# Side-chain chemistry at the interface of a minibinder with a DUF1795 protein

A binder for this site on the DUF1795 domain-containing protein from Rhodobacterales has to cover exposed hydrophobic side chains on a set of strands while accommodating the charged and polar groups around them. Shielding nonpolar surface from water is favorable, but burying a polar group without a partner is costly, and here the two kinds of surface lie side by side.

Target sequence: MFVFNEGTLDLPDSWKDQTINVISSTAAMEPGLTVSITRDTLPWGMGFSEYVEDQIKQIEDALDEFKLMGRKPATLSRAAAYEIECSWKAKQGPIHQIITTIQLADNRAMVITASVPGAMTPSQQTEVRRIVSTLNLQPRRS

Starting minibinder, 63 residues: GNYYNIELDPELLQRLRDVAERYRDDPKEAMSRSEDLIYGVPGLSVETQFIYITLAVHFLRNA

This is the structural model for those sequences.
């Protein structure tokens, strides 16, 4: 069964839920700040800590001029989580990101990625962390 | 309030998935080719480009 905001669809097991949430600010003072939410399934037998270390390595291997600016564990909505802050150089210019990975039930993870072009201001960093701190994980309805 | 209606192109998404799979052993090349595809689409907003870039990274991690 596939569950989404408005309800459910009965899908065959061969279909995969590829839901992506995209949120952007319309405020004039925060142009370019974009938040994406993606989901993942951990490989069978991989713990959350191993998954996060593998995530960091994959990102480092893929992104030009990747710089890990900070990393820390967190707890969000009573779930284990991990925050990294990084920058890297895309072809159109530098990107600054705060990426928060949250452990979910059933070997799943949720990844919240906040991105700006250039560098995040201290105000943007504070607002991103505030938004992420408000995460409230709820059981599915229906 | 102000809402942006961001419509993602399924054909571009599939091309980004295909690049991630084909070049999974060379993630920097995969990312470079993904960026070329994204920046080659005329008229995309910066926000839409960031969405596609974020998805390209996601596809590489799952290739």
């Amino acid at each position: 069964m596939f569950v989404f905001n408005e309800g459910t669809l009965d899908l065959p097991d061969s279909w995969k839920d590829q839901t992506i949430n995209v949120i952007s600010s319309t405020a004039a003072m925060e142009p370019g700040l974009t938040v994406s939410i993606t989901r993942d399934t951990l490989p069978w037998g991989m713990g959350f800590s191993e998954y996060v270390e593998d995530q960091i390595k994959q990102i480092e291997d893929a992104l030009d001029e990747f710089k890990l600016m900070g990393r820390k564990p967190a707890t969000l909505s009573r779930a284990a989580a991990y925050e990294i802050e990084c920058s890297w150089k895309a072809k159109q210019g530098p990107i600054h990101q705060i990426i928060t990975t949250i452990q979910l039930a059933d070997n799943r993870a949720m990844v919240i990625t906040a991105s700006v072009p250039g560098a995040m201001t201290p105000s943007q960093q504070t607002e991103v962390r505030r938004i992420v701190s408000t995460l409230n994980l709820q059981p599915r309805r229906s | 309030g102000n809402y942006y209606n961001i419509e993602l192109d399924p054909e571009l998404l599939q091309r980004l998935r295909d690049v991630a799979e084909r070049y999974r052993d060379d993630p920097k090349e995969a990312m470079s080719r993904s960026e070329d595809l994204i920046y080659g689409v005329p008229g995309l907003s910066v926000e839409t480009q960031f969405i596609y870039i974020t998805l390209a990274v996601h596809f590489l991690r799952n290739a």

All structures and changes in binding described here were computed, and none was measured. Each trial made one mutation in the current lead, the best design up to that point, and was compared with it.

## 1. E35Q

E35Q, in binder helix 2, made the modelled interaction stronger and was carried forward. Like Glu35, Gln35 lay against target Ala90 and Lys91 and hydrogen-bonded to the Lys91 backbone. Elsewhere, binder Tyr39 reached target Ala90, and binder Asn2 left target Thr26. Since the contacts at position 35 were unchanged, the gain may reflect the lower cost of partly burying an amide rather than a carboxylate.

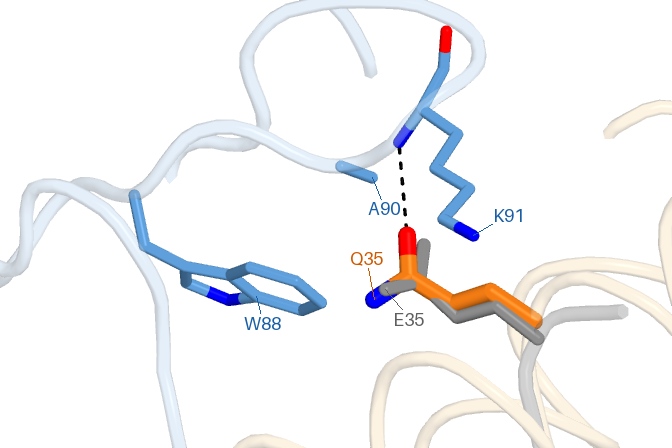
E35Q, with the old side chain in gray, the new one in orange, and target Trp88, Ala90 and Lys91 in blue. Throughout, dashed lines are the polar contacts of just the one model drawn; a bond that most other predictions lack is treated as absent in the text.

## 2. H58N

With H58N, in helix 3, the modelled interaction stayed about the same, and the current lead was retained. His58 had only grazed target Thr38 and Arg39, whereas Asn58 rested on Thr38 and hydrogen-bonded to target Thr113. The binder also shifted, its Lys28 exchanging a hydrogen bond to the target Asp61 backbone for a salt bridge with Asp64. Gains and losses may have cancelled.

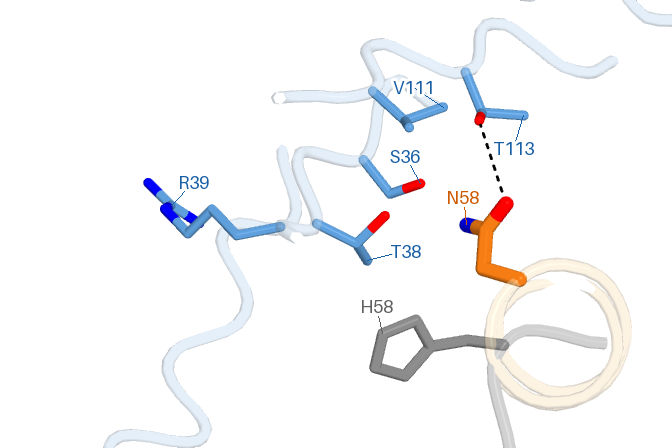
H58N beside target Thr38, Arg39 and Thr113.

## 3. Q35F

Q35F made the modelled interaction far weaker and was discarded. Gln35 had fitted against target Ala90 and Lys91, but the variant could not be placed reliably, so its contacts are unknown. A phenyl ring cannot form the hydrogen bond to the Lys91 backbone that both glutamate and glutamine made, and it may also be too bulky beside this loop.

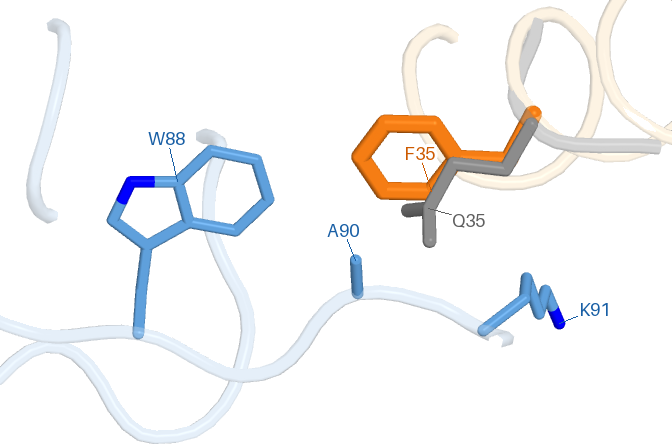
Q35F with target Trp88, Ala90 and Lys91.

## 4. P27M

After P27M, in helix 2, the modelled interaction was much weaker, so proline stayed. Pro27 had sat against target Asp61 and Ala62, at the end of a helix. With methionine, no dependable binding arrangement emerged. The compact, rigid ring may suit this close approach, or help shape the binder's own helix, in a way that a long flexible chain cannot.

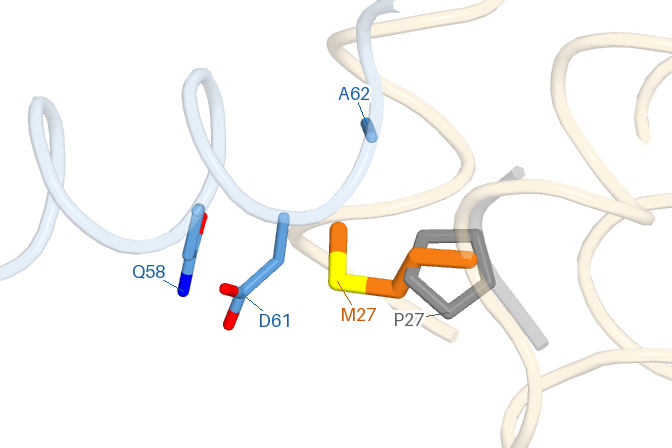
P27M near target Gln58, Asp61 and Ala62.

## 5. Y39V

Y39V, in helix 2, left the modelled interaction essentially unchanged and was not adopted. Tyr39 had stretched along target Ala90, Lys91 and Gln92, while Val39 reached only Gln92. Helix 3 contacts were also redistributed, with binder Glu47 meeting target Gly32 and binder Gln49 meeting target Gln92. The aromatic ring appeared dispensable, perhaps because these contacts compensated.

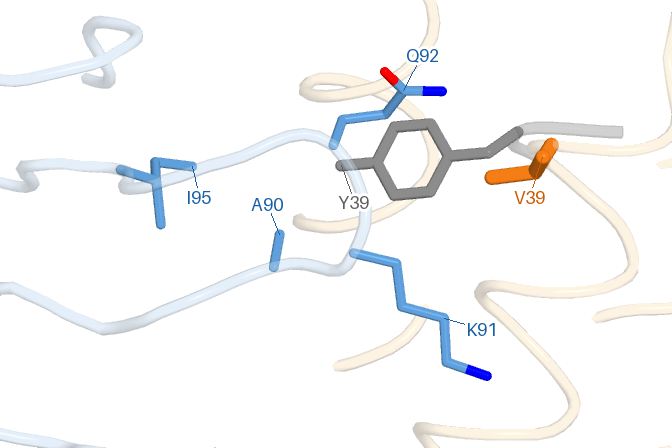
Y39V alongside target Ala90, Lys91, Gln92 and Ile95.

## 6. F50L

F50L, in helix 3, strengthened the modelled interaction, and the variant became the current lead. Phe50 had contacted target Thr34, Ile95, Ser115, Val116 and Pro117. Leu50 kept Ile95, Ser115 and Val116, while binder Glu47 and Ile51 now met target Thr34. A smaller hydrophobic side chain probably let its neighbors settle against the strands, even though it touched less of the target itself.

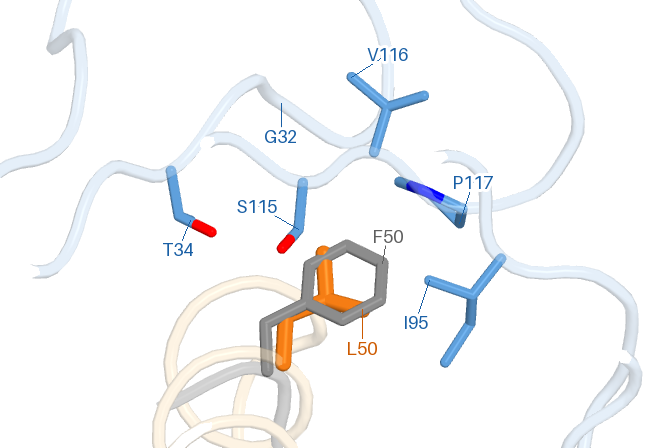
F50L among target Thr34, Ile95, Ser115, Val116 and Pro117.

## 7. R61Y

R61Y, near the end of helix 3, gave a weaker modelled interaction and was dropped. Arg61 had formed a salt bridge with target Asp40, hydrogen-bonded to Tyr51 and Gln58, and lain along Gln55 and Gln58. Tyr61 touched target Gln55, Gln58 and Ile59 but made none of those polar bonds. Their loss apparently outweighed gains elsewhere, including a hydrogen bond from binder Thr54 to target Ser115.

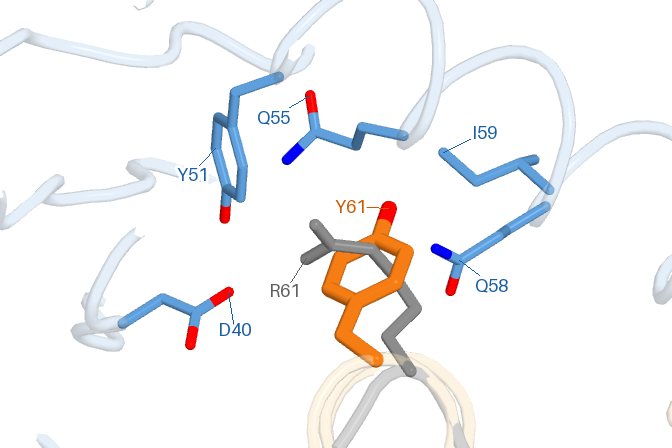
R61Y with target Asp40, Tyr51, Gln55, Gln58 and Ile59.

## 8. Y4L

Y4L, in the binder's N-terminal loop, made no appreciable difference to the modelled interaction, and tyrosine was kept. Tyr4 had rested on target Ser24 and Thr26, whereas Leu4 only brushed target Val22. That these contacts could be given up suggests that they contributed little.

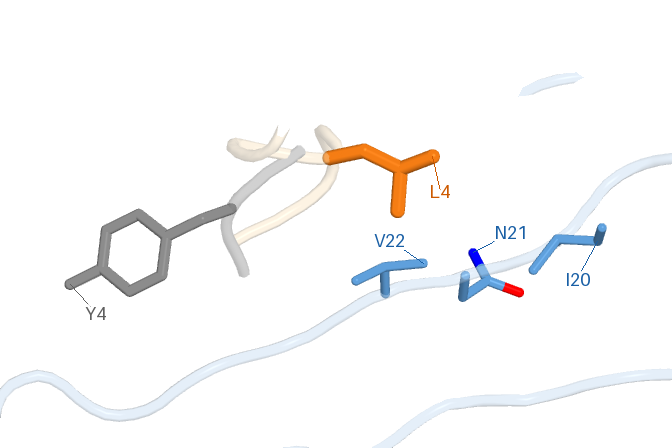
Y4L near target Ile20, Asn21 and Val22, with the old binder superimposed on the new pose.

## 9. M31R

With M31R, in helix 2, the modelled interaction became far weaker, and the mutation was rejected. Met31 had nestled against target Ala62 and Leu63. Arg31 still touched Leu63, hydrogen-bonded to the Ala62 backbone and formed a salt bridge with target Asp64. However, binder Pro27 and Lys28 lost contacts with target Asp61 and Ala62. The new polar bonds probably could not repay the cost of disturbing these neighbors and placing a charge on a nonpolar patch.

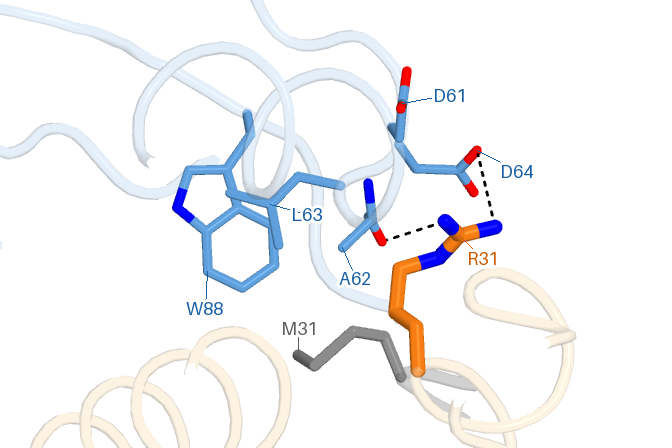
M31R beside target Asp61, Ala62, Leu63, Asp64 and Trp88.

## 10. I53L

I53L, in helix 3, yielded a stronger modelled interaction and joined E35Q and F50L in the current lead. Both isomers lay against target Trp88, and a hydrogen bond appeared between neighboring binder Thr54 and target Gln97. Leucine branches farther from the backbone and generally suits helices better than isoleucine, so it may have improved both the fit against the indole ring and the seating of the helix.

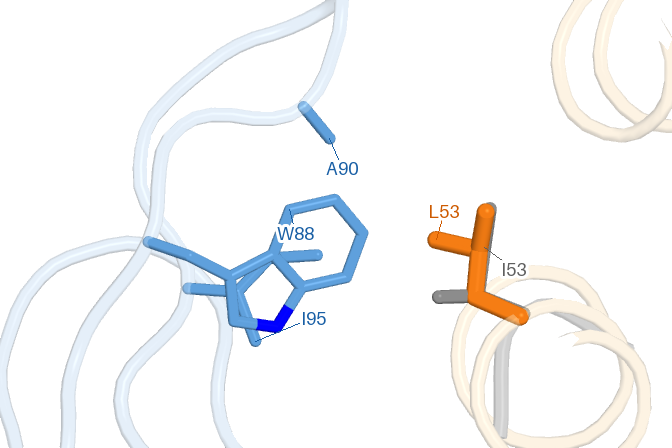
I53L with target Trp88, Ala90 and Ile95.

## 11. V57N

V57N, in helix 3, weakened the modelled interaction and was not kept. Val57 had made only glancing contact with target Ile59 and Leu63, as did Asn57, which also approached Ala62. Binder Arg61 rearranged, losing its salt bridge to target Asp40 and its hydrogen bond to Tyr51 while gaining one to Gln55. The penalty may have come from that disturbance, or from placing an amide in nonpolar surroundings.

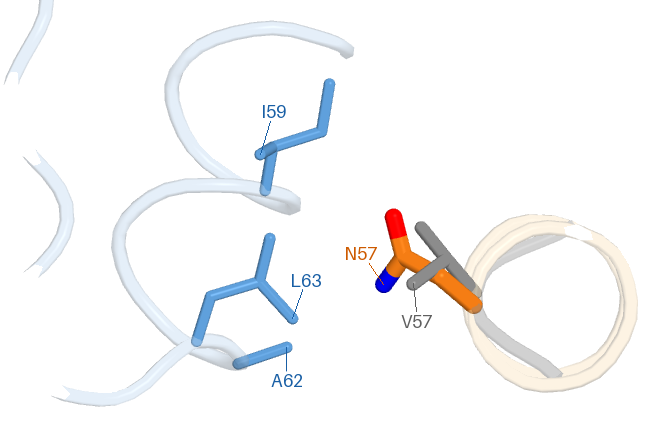
V57N near target Ile59, Ala62 and Leu63.

## 12. R61E

The charge reversal R61E made the modelled interaction weaker, and arginine remained. Glu61 touched only target Gln58, without the salt bridge to Asp40 or the hydrogen bonds to Tyr51 and Gln58. A carboxylate cannot replace arginine as a hydrogen-bond donor, and it may also have been repelled by target Asp40.

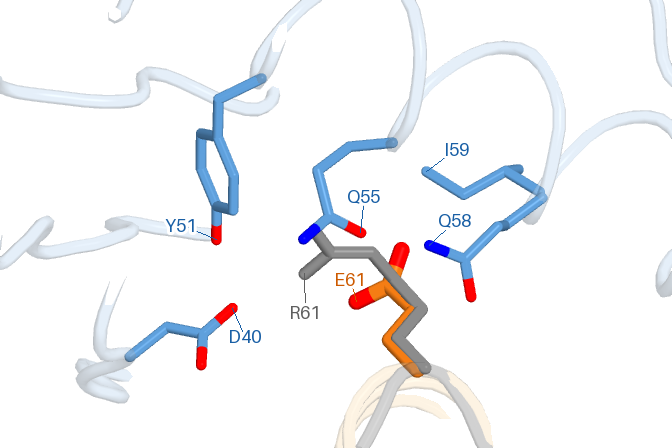
R61E among target Asp40, Tyr51, Gln55 and Gln58.

## 13. N62Q

After N62Q, at the end of helix 3, the modelled interaction was much as before, and the current lead stood. Asn62 had skimmed target Asp40, while the longer Gln62 hydrogen-bonded to the backbone of target Arg39. A bond at the rim of an interface often just replaces one to water, which could explain the lack of benefit.

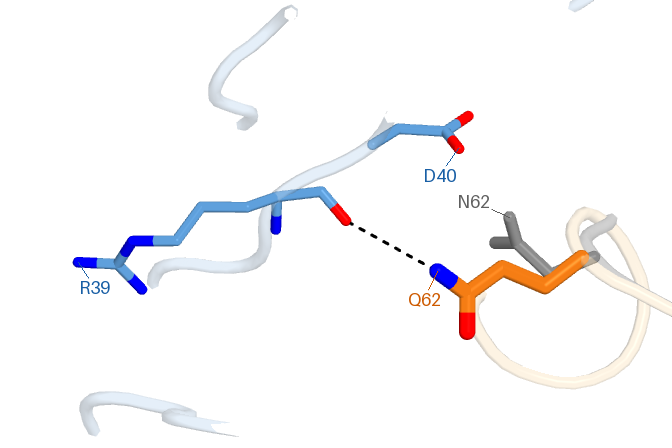
N62Q beside target Arg39 and Asp40.

## 14. Y39D

Y39D led to a weaker modelled interaction and was set aside. Where Tyr39 had covered target Ala90, Lys91 and Gln92, Asp39 scarcely reached Gln92 and formed no salt bridge with Lys91. Because valine had been tolerated here in an earlier lead, smaller size alone is an unlikely cause. An unpaired charge and the loss of nonpolar contact are more plausible.

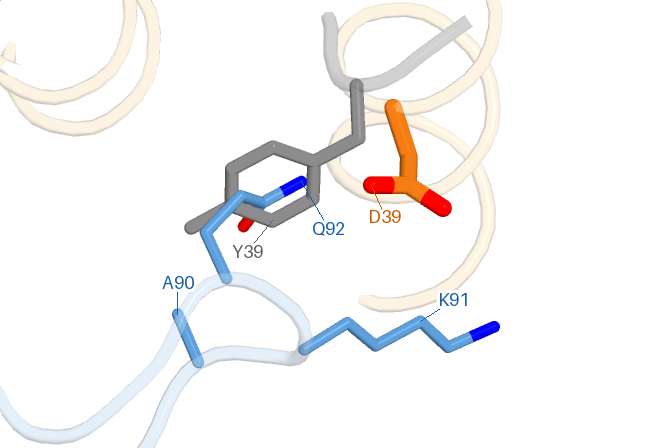
Y39D alongside target Ala90, Lys91 and Gln92.

## 15. K28F

K28F, in helix 2, neither strengthened nor weakened the modelled interaction appreciably, so lysine stayed. In the current lead, Lys28 lay against target Ala62 and Asp64 without forming a salt bridge, and Phe28 retained the Asp64 contact. Tolerance of so different a side chain suggests that the positive charge mattered little.

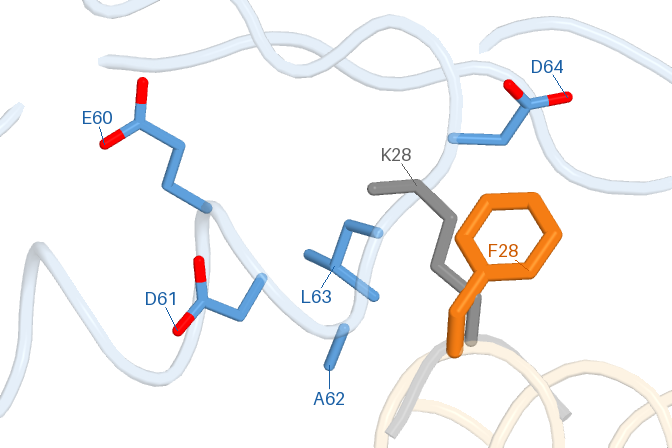
K28F near target Asp61, Ala62 and Asp64.

## 16. R61F

With R61F the modelled interaction got weaker, and the variant was discarded. Phe61 leaned on target Gln58 and Ile59 but could not reproduce arginine's polar bonds to Asp40, Tyr51 and Gln58. Tyrosine and glutamate had forfeited the same bonds, making this network the likeliest reason that arginine outranked all three.

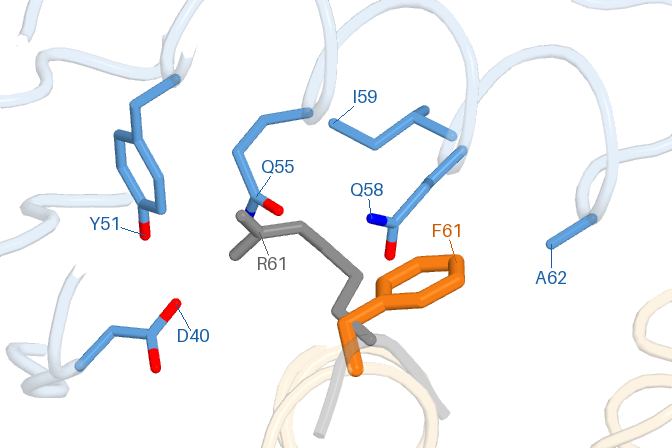
R61F with target Asp40, Tyr51, Gln58 and Ile59.

## 17. Y3V

Y3V, in the N-terminal loop, left the modelled interaction about level and was not carried forward. Tyr3 had touched target Ile23, whereas Val3 made no persistent contact with the target. As at binder position 4, the lost contact seemed to be worth little, possibly because this segment is flexible.

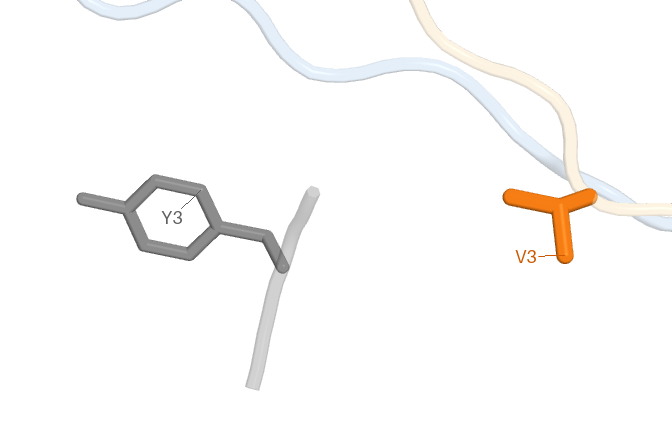
Y3V, with the old binder overlaid on the new pose and no target residue near enough to draw.

## 18. L50K

L50K weakened the modelled interaction, and leucine was retained. Leu50 had lain against target Ile95, Ser115 and Val116. Lys50 kept Ser115 and reached Pro117 but lost Ile95 and Val116, and binder Tyr39 parted from target Ala90. This largely nonpolar patch probably offered an ammonium group nothing in return for the water it had to shed.

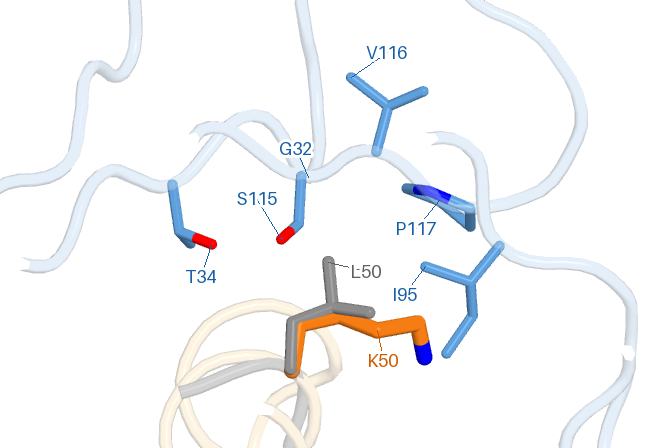
L50K among target Ile95, Ser115, Val116 and Pro117.

## 19. Y3F

Y3F had no clear effect on the modelled interaction, and the current lead was unchanged. Although it kept the aromatic ring, Phe3 lost the contact that Tyr3 had made with target Ile23 and found no stable alternative. Together with the valine result, this suggests that position 3 bore little of the interface.

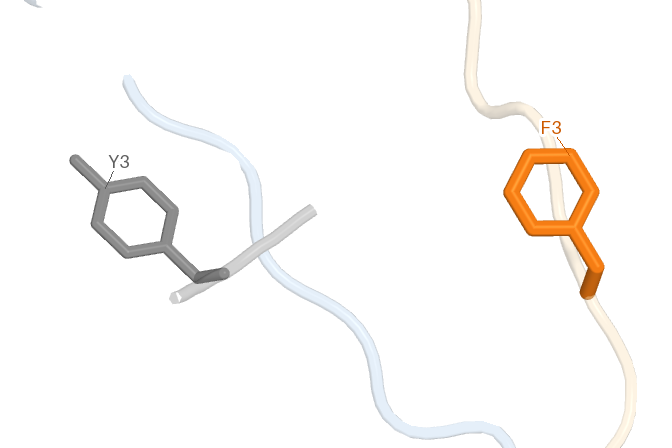
Y3F, with the old binder superimposed on the new pose and no target residue within drawing distance.

## The best-ranked design

The best design of the series was E35Q/F50L/I53L. Its modelled interaction was far stronger than that of the starting design, and its interface was predicted with confidence.

Final sequence: GNYYNIELDPELLQRLRDVAERYRDDPKEAMSRSQDLIYGVPGLSVETQLIYLTLAVHFLRNA

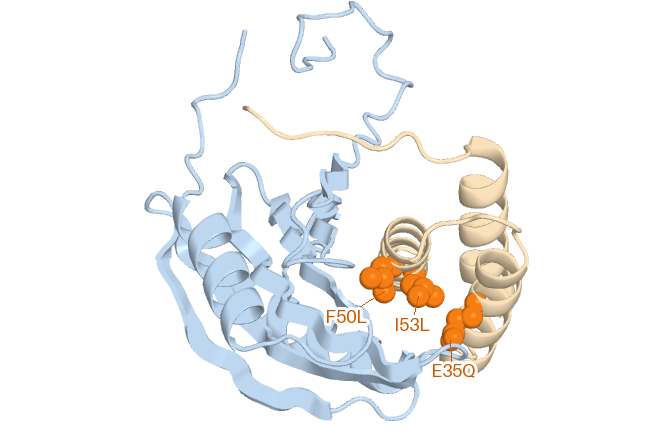
The whole final complex, with the target in pale blue, the binder in pale orange and the E35Q/F50L/I53L side chains as orange spheres.

## What the predictions favor for this target

Against the target's strands, the predictions favored medium-sized aliphatic side chains on binder helix 3. Leucine was preferred to phenylalanine or lysine at position 50, facing target Ile95, Ser115 and Val116, and to isoleucine at position 53, facing target Trp88. Farther along the helix, they favored arginine at position 61, whose reach, charge and hydrogen-bond donors matched target Asp40, Tyr51 and Gln58, with nonpolar valine nearby at position 57.

On helix 2, the preferred arrangement placed binder Pro27 and Met31 against the target stretch from Asp61 to Leu63, and the neutral amide of binder Gln35 against the target Lys91 backbone. Binder Ser32 and Asp36 also bonded to Lys91, although neither was varied. Position 39 accepted tyrosine or valine, and the mutations tried at binder positions 3, 4, 28, 58 and 62 made little difference.

The predictions argued most strongly against methionine at binder position 27, arginine at 31 and phenylalanine at 35. They also disfavored aspartate at 39, lysine at 50, asparagine at 57 and every tested replacement of Arg61. Added hydrogen bonds or salt bridges did not reliably improve predicted binding, which benefited instead from conservative changes in shape and charge at positions already touching the target.